User: An aspartate on one of the target's helices stands out, because several nanobody side chains gather around it. The target is an NAD(P)H-binding protein from Actinocrinis sp., possibly one domain of it.

Target: MADTRVLVTCAGGKIGNAVALQLLEQGIATRALVHREDQRSNHLRERGAQVVIANMMDYQQVQDVMTGINRIYFHPIFDPHALDSTVIFAIAARKARVEAIVQMGQWL

Starting nanobody: DVQLQASGGGSVQAGGSLRLSCVASQNILSIVIMGWYRQVPGSQRERVALIDSNGRTAAGSVEGRFTISRDNAKNSIYLQMNNLKPEDSAVYYCRALDRGSYWGQGTQVTVSS

What holds them together?

Advisor: All structures and binding effects here are computed, and only experiments could confirm them. Numbering is sequential along each chain, not an antibody scheme.

That aspartate, target Asp64, forms salt bridges with binder Arg47 and Arg95 and a hydrogen bond with binder Tyr37. Binder Asp52 pairs with target Arg31. From here on, residues are the binder's unless marked as the target's.

User: The first variant combines p.Ile33Ser, p.Thr57Leu and p.Arg99Asn. Ile33 packs against target Arg31, Val65 and Thr67, Thr57 grazes that threonine, and Arg99 pairs with target Glu37 beside target Arg45. What happens?

Advisor: It is predicted to bind much more weakly than the start, with no reliable pose. Losing both hydrophobic packing and a salt bridge may explain this.

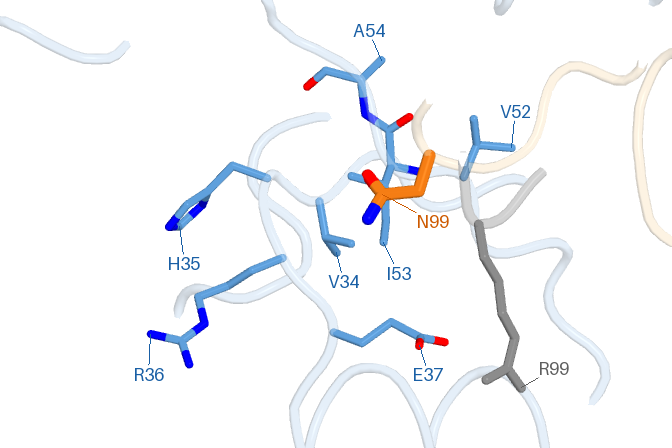
p.Arg99Asn overlaid on the earlier pose near target Arg36, Glu37 and Ile53, with old side chains gray, new ones orange and target residues blue. In every panel, a dashed line is a polar contact in that particular model; the text counts only contacts that most of the models share.

User: And p.Val32Ala, p.Arg56Ser and p.Asp98Asn? Val32 rests on target Arg31, Gln50 and Val52. Arg56 pairs with target Asp3 and lies against target Arg5 and Gly68. Asp98's backbone bonds to target Ile53.

Advisor: A far weaker binder is expected. Its placement is uncertain, perhaps because alanine and serine leave gaps.

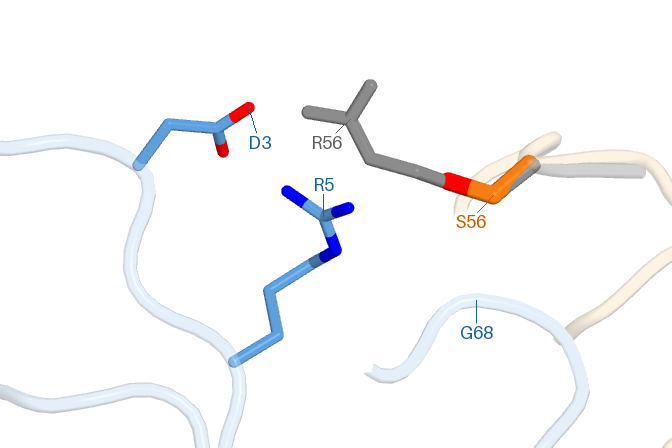
p.Arg56Ser overlaid on the earlier pose, with target Asp3, Arg5 and Gly68.

User: What about p.Ile33Val, p.Ser53Pro and p.Arg56Tyr? Besides the packing at 33 and 56, this involves Ser53's hydrogen bond to target Gln50.

Advisor: The set is predicted to be very harmful, and no dependable pose emerges. Proline lacks serine's hydroxyl and constrains the backbone, which may contribute.

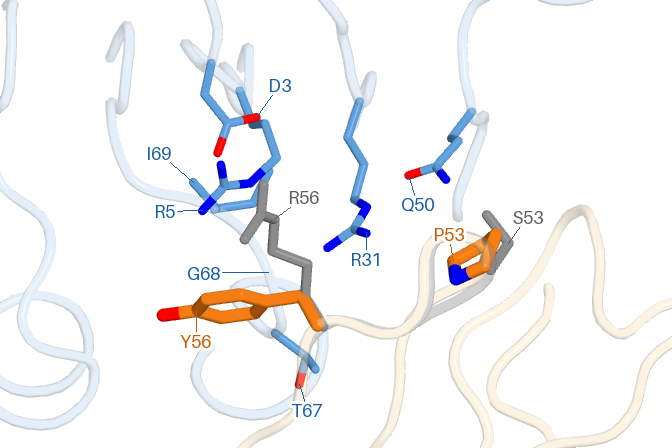
p.Arg56Tyr and p.Ser53Pro overlaid on the earlier pose, near target Arg5, Gln50 and Gly68.

User: Take p.Ile51Leu, p.Ala58His and p.Arg99Ala. Ile51 brushes target Thr67, Ala58 packs against it, and Arg99 pairs with target Glu37.

Advisor: By the score it is far inferior, with no trustworthy pose. Alanine offers that glutamate no polar partner, a possible cost.

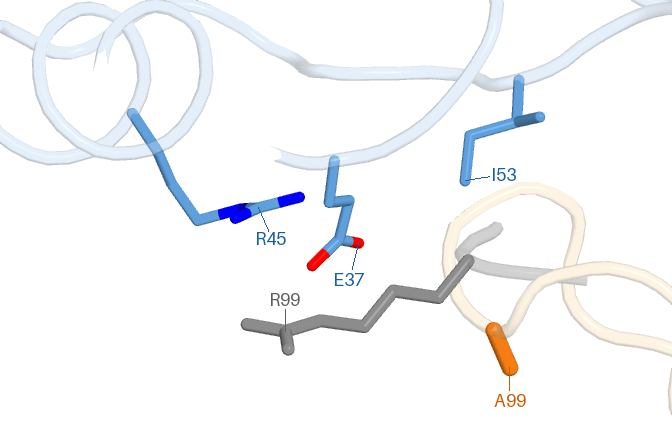
p.Arg99Ala with target Glu37, Arg45 and Ile53.

User: How about p.Ile33Leu, p.Arg56Phe and p.Arg99Ser? Ile33 packs around target Thr67, and the arginines pair with target Asp3 and Glu37.

Advisor: This variant is predicted to bind more tightly and becomes the best design so far. Leu33 touches target Thr67, Phe56 lies on target Arg5 and Gly68, and Ser99 hydrogen-bonds to target Glu37 and Arg45. Both old arginines sat near target arginines, so relieving repulsion plausibly helps, though no replacement is isolated.

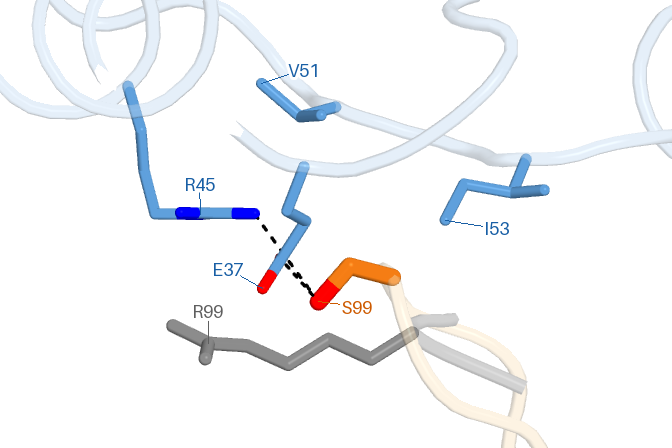
p.Arg99Ser with target Glu37, Arg45, Val51 and Ile53.

User: On that design, try p.Thr57Leu, p.Leu97Tyr and p.Ser99Tyr. Thr57 and Leu97 graze target Thr67 and Val65 respectively, while Ser99 bonds to target Glu37 and Arg45.

Advisor: Predicted binding is much weaker. Tyr97 gains a hydrogen bond to target Asp64 and Tyr99 one to target Asn42, but serine's bonds disappear. They may be worth more than the added bulk.

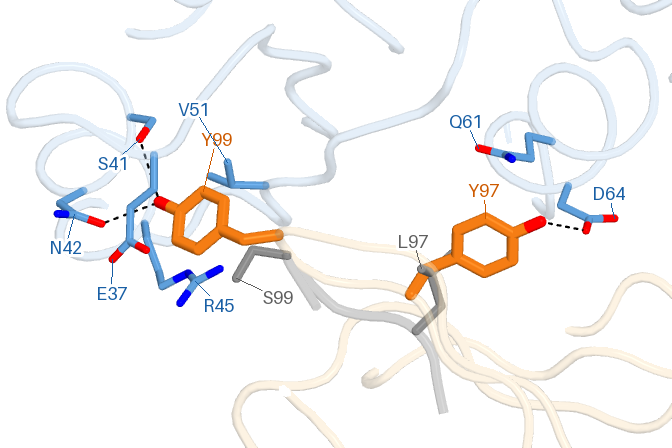
p.Ser99Tyr and p.Leu97Tyr with target Glu37, Asn42, Arg45 and Asp64.

User: What of p.Phe56Trp, p.Thr57Val and p.Asp98Arg? Phe56 covers target Arg5 and Gly68, Thr57 skims target Thr67, and Asp98 now only skims target Val51 through Ile53.

Advisor: Together they are predicted to be very harmful, leaving the pose unresolved. Tryptophan may be too large, or arginine unwelcome on an arginine-rich surface.

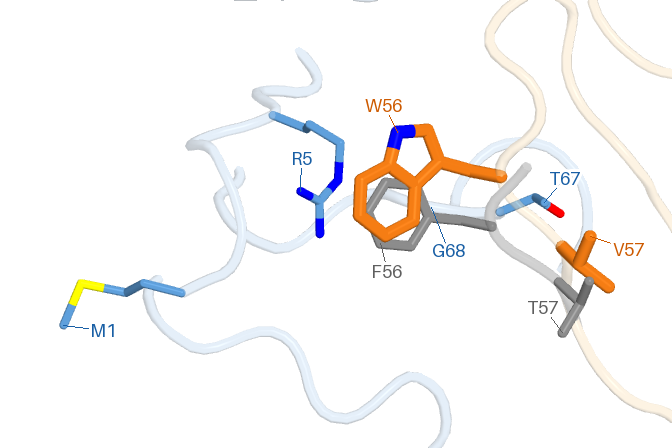
p.Phe56Trp and p.Thr57Val with target Arg5, Thr67 and Gly68.

User: Consider p.Leu33His, p.Ala58Tyr and p.Asp98Phe. Leu33 and Ala58 flank target Thr67, and Asp98 makes only light contact.

Advisor: This is expected to be a much weaker binder, with no settled pose. The new rings might crowd that threonine.

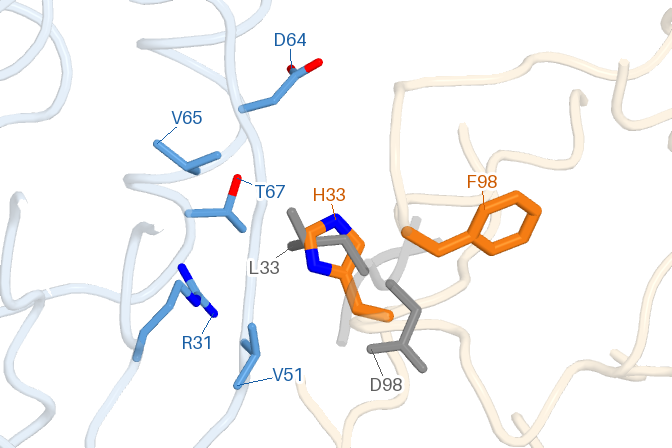
p.Leu33His and p.Asp98Phe with target Arg31, Val51 and Thr67.

User: And p.Leu50Lys, p.Phe56Leu and p.Asp98Ser? Leu50 packs against target Asp64, Phe56 against target Arg5, and Asp98 lies near target Val52.

Advisor: It is far inferior by the score and cannot be placed reliably. Lysine might seem to suit an aspartate, but could compete with the binder arginines already nearby.

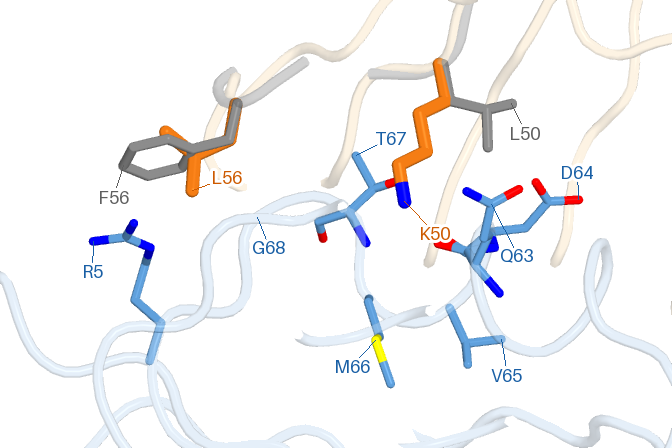
p.Phe56Leu and p.Leu50Lys overlaid on the earlier pose, near target Arg5, Asp64 and Gly68.

User: What does p.Ile31Phe do alone? Ile31, in CDR1, has no lasting target contact.

Advisor: It is predicted to be helpful and joins the best design so far. Phe31 has no lasting contact either, so the interface does not explain the gain. An effect on loop shape is possible.

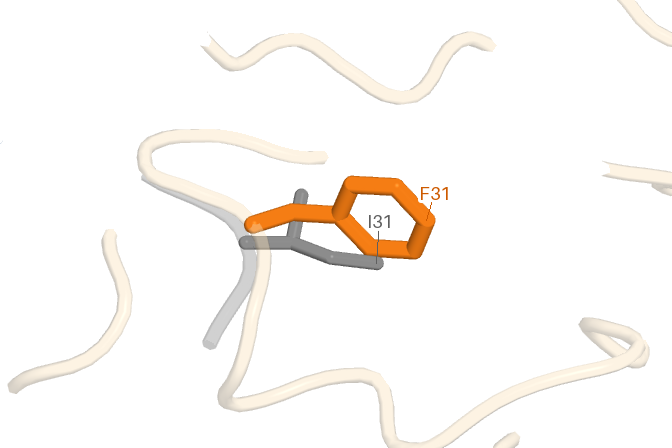
p.Ile31Phe, with no target residue close enough to draw.

User: Now p.Leu50Phe, p.Phe56Leu and p.Leu97Ser. The old residues lie on target Asp64, on target Arg5 and Gly68, and lightly on target Val65, respectively.

Advisor: The variant is predicted to bind far more weakly, without a credible pose. Leu56 recurs, suggesting a flat ring suits that arginine and glycine better, although other replacements accompany it both times.

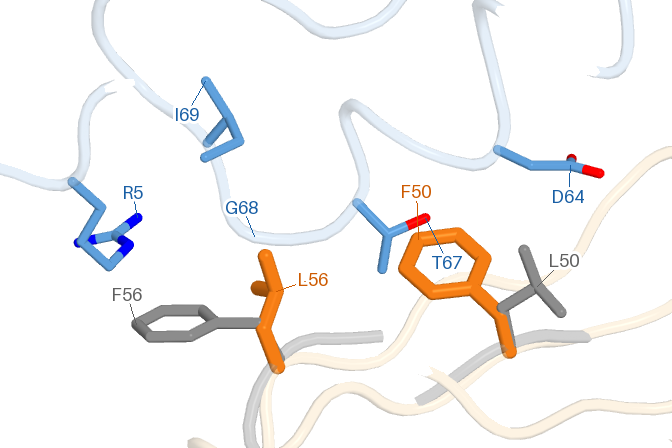
p.Phe56Leu and p.Leu50Phe overlaid on the earlier pose, near target Arg5, Asp64 and Gly68.

User: How do p.Ser30Lys, p.Met34Leu and p.Ala58Lys fare? Only Ala58 has a steady contact, with target Thr67.

Advisor: A stronger binder is expected, and all three carry into the best design so far. Lys58 packs along target Gln63 and Thr67, while Arg47 gains packing on target Gln60 and a hydrogen bond to target Gln63. Wider coverage of this helix is a plausible reason, though Lys30 and Leu34 could help without touching the target.

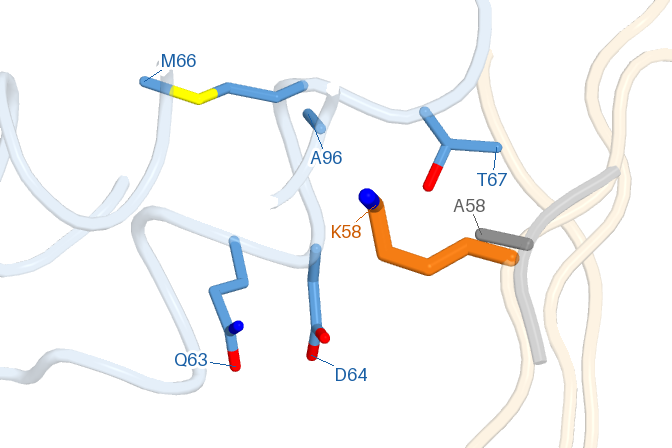
p.Ala58Lys with target Gln63, Asp64 and Thr67.

User: Suppose we make p.Leu33Ile, p.Ser53Pro and p.Phe56Tyr. The old residues meet target Thr67, Gln50 and Arg5, respectively.

Advisor: Much weaker binding is predicted. Ile33 regains its original contacts and Tyr56 hydrogen-bonds to target Arg5, but Pro53 loses the bond to target Gln50. That loss, with reduced packing by Arg47 and Ser99, may outweigh the gains.

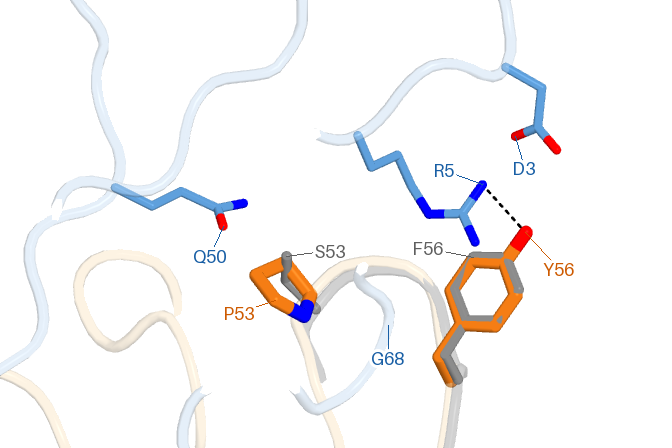
p.Phe56Tyr and p.Ser53Pro with target Arg5, Gln50 and Gly68.

User: What about p.Leu50Asn, p.Phe56Asn and p.Arg95Asn? Leu50 rests on target Asp64, which Arg95 now only grazes, and Phe56 rests on target Arg5.

Advisor: They are predicted to be highly harmful, and the pose is uncertain. Short amides probably cannot replace the lost hydrophobic surface and charge.

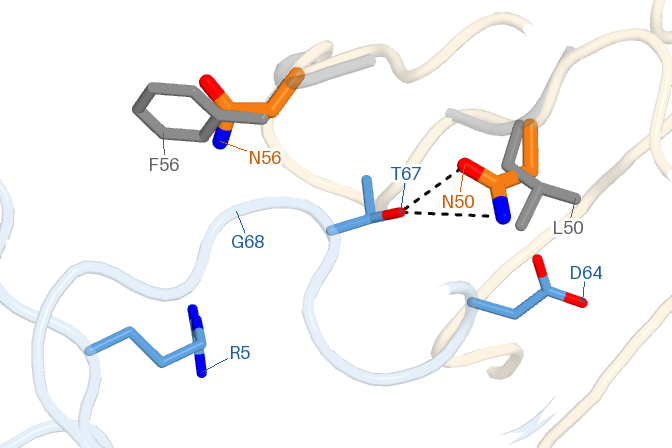
p.Phe56Asn and p.Leu50Asn with target Arg5, Asp64 and Gly68.

User: And p.Arg95Lys alone, at that light contact with target Asp64?

Advisor: It is expected to be a far weaker binder. Lys95 keeps the charge but has no steady target contact. Arginine's reach and broad guanidinium group may matter, though so faint a contact hardly explains so large a drop.

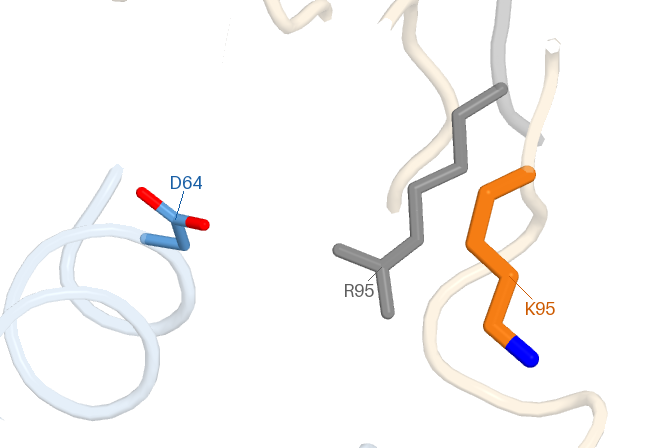
p.Arg95Lys with target Asp64.

User: Take p.Leu33Val, p.Asp98Ser and p.Ser99Arg. Leu33 touches target Thr67 and Asp98 skims target Val52. Ser99 bonds to target Glu37 and Arg45, and backbone to backbone with target Val51.

Advisor: By the score this is greatly inferior, with no convincing pose. Restoring arginine beside target Arg45 may bring back repulsion.

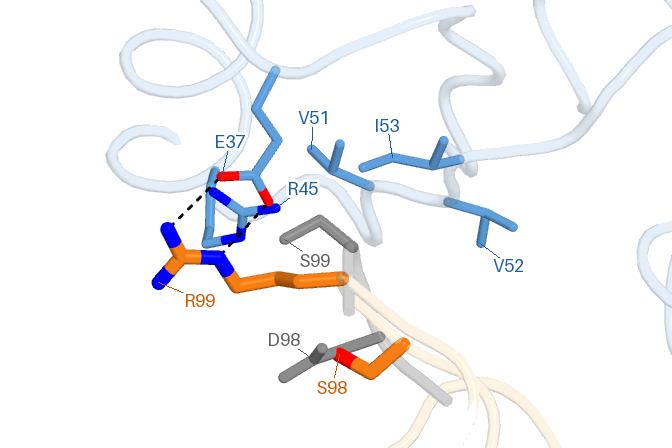
p.Ser99Arg and p.Asp98Ser with target Glu37, Arg45 and Val51.

User: What happens with p.Leu50Tyr, p.Phe56Tyr and p.Lys58Thr? The old residues pack against target Asp64, Arg5 and Gln63, respectively.

Advisor: It is predicted to bind much more weakly. Tyr50 shifts to target Thr67, Tyr56 merely brushes target Asp3, and Thr58 loses contact. Arg47 trades target Gln60 and Gln63 for target Thr67, suggesting the binder slips along the helix.

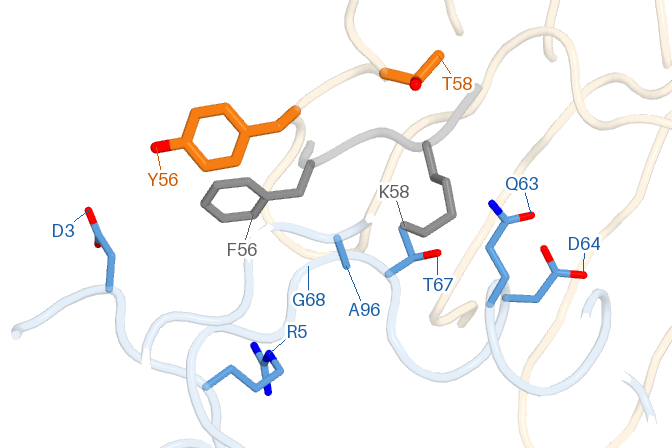
p.Lys58Thr and p.Phe56Tyr with target Asp3, Arg5, Gln63 and Thr67.

User: And p.Val32Ala, p.Phe56Ile and p.Thr57Asn? Val32 sits on target Arg31, Gln50 and Val52, Phe56 on target Arg5 and Gly68, and Thr57 grazes target Thr67.

Advisor: The combination is predicted to be very harmful. Ala32 keeps only target Gln50, Ile56 only target Gly68, and Asn57 nothing steady. Asp52 also loses its salt bridge to target Arg31, so thinner packing may loosen neighboring contacts.

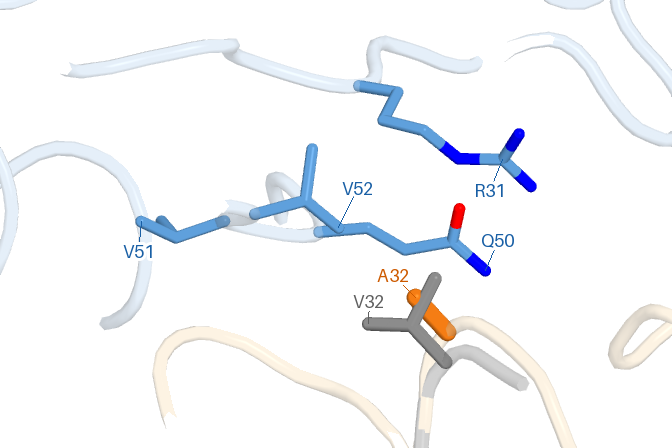
p.Val32Ala with target Arg31, Gln50 and Val52.

User: Which design is best overall, and what does this target want?

Advisor: The best carries p.Ser30Lys, p.Ile31Phe, p.Ile33Leu, p.Met34Leu, p.Arg56Phe, p.Ala58Lys and p.Arg99Ser. It is predicted to bind far more tightly than the start, with moderate confidence in its interface.

Final nanobody: DVQLQASGGGSVQAGGSLRLSCVASQNILKFVLLGWYRQVPGSQRERVALIDSNGFTKAGSVEGRFTISRDNAKNSIYLQMNNLKPEDSAVYYCRALDSGSYWGQGTQVTVSS

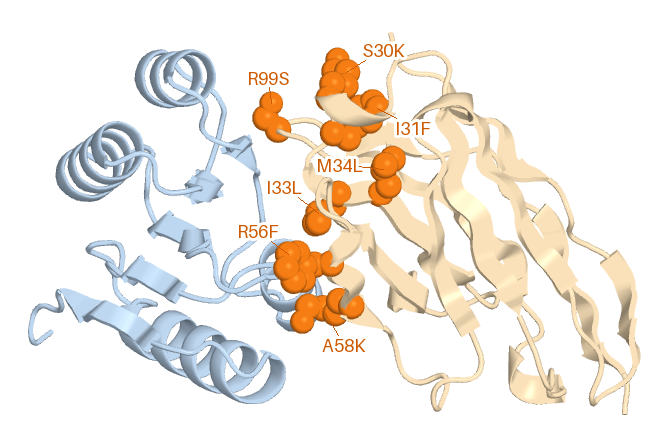
The final complex, with the target pale blue, the binder pale orange and changed side chains as orange spheres.

On the helix around target Asp64, the predictions favor polar partners in Tyr37 and Arg47, aliphatic packing from Leu50, the long Lys58 reaching target Gln63, and arginine over lysine at 95. Nearby, they favor hydrophobic Val32 and Leu33, acidic Asp52 for target Arg31, and Ser53's hydroxyl for target Gln50. Beside target Arg5 and Arg45, they favor neutral residues: aromatic Phe56 and small, hydrogen-bonding Ser99. Phe31 is favored without direct contact.

They disfavor proline at 53, shrinking 32, replacing Leu50 or Phe56, and bulk or positive charge at 99. Only the replacements at 31 and 95 appear alone, so the other preferences are inferred from combinations and contacts.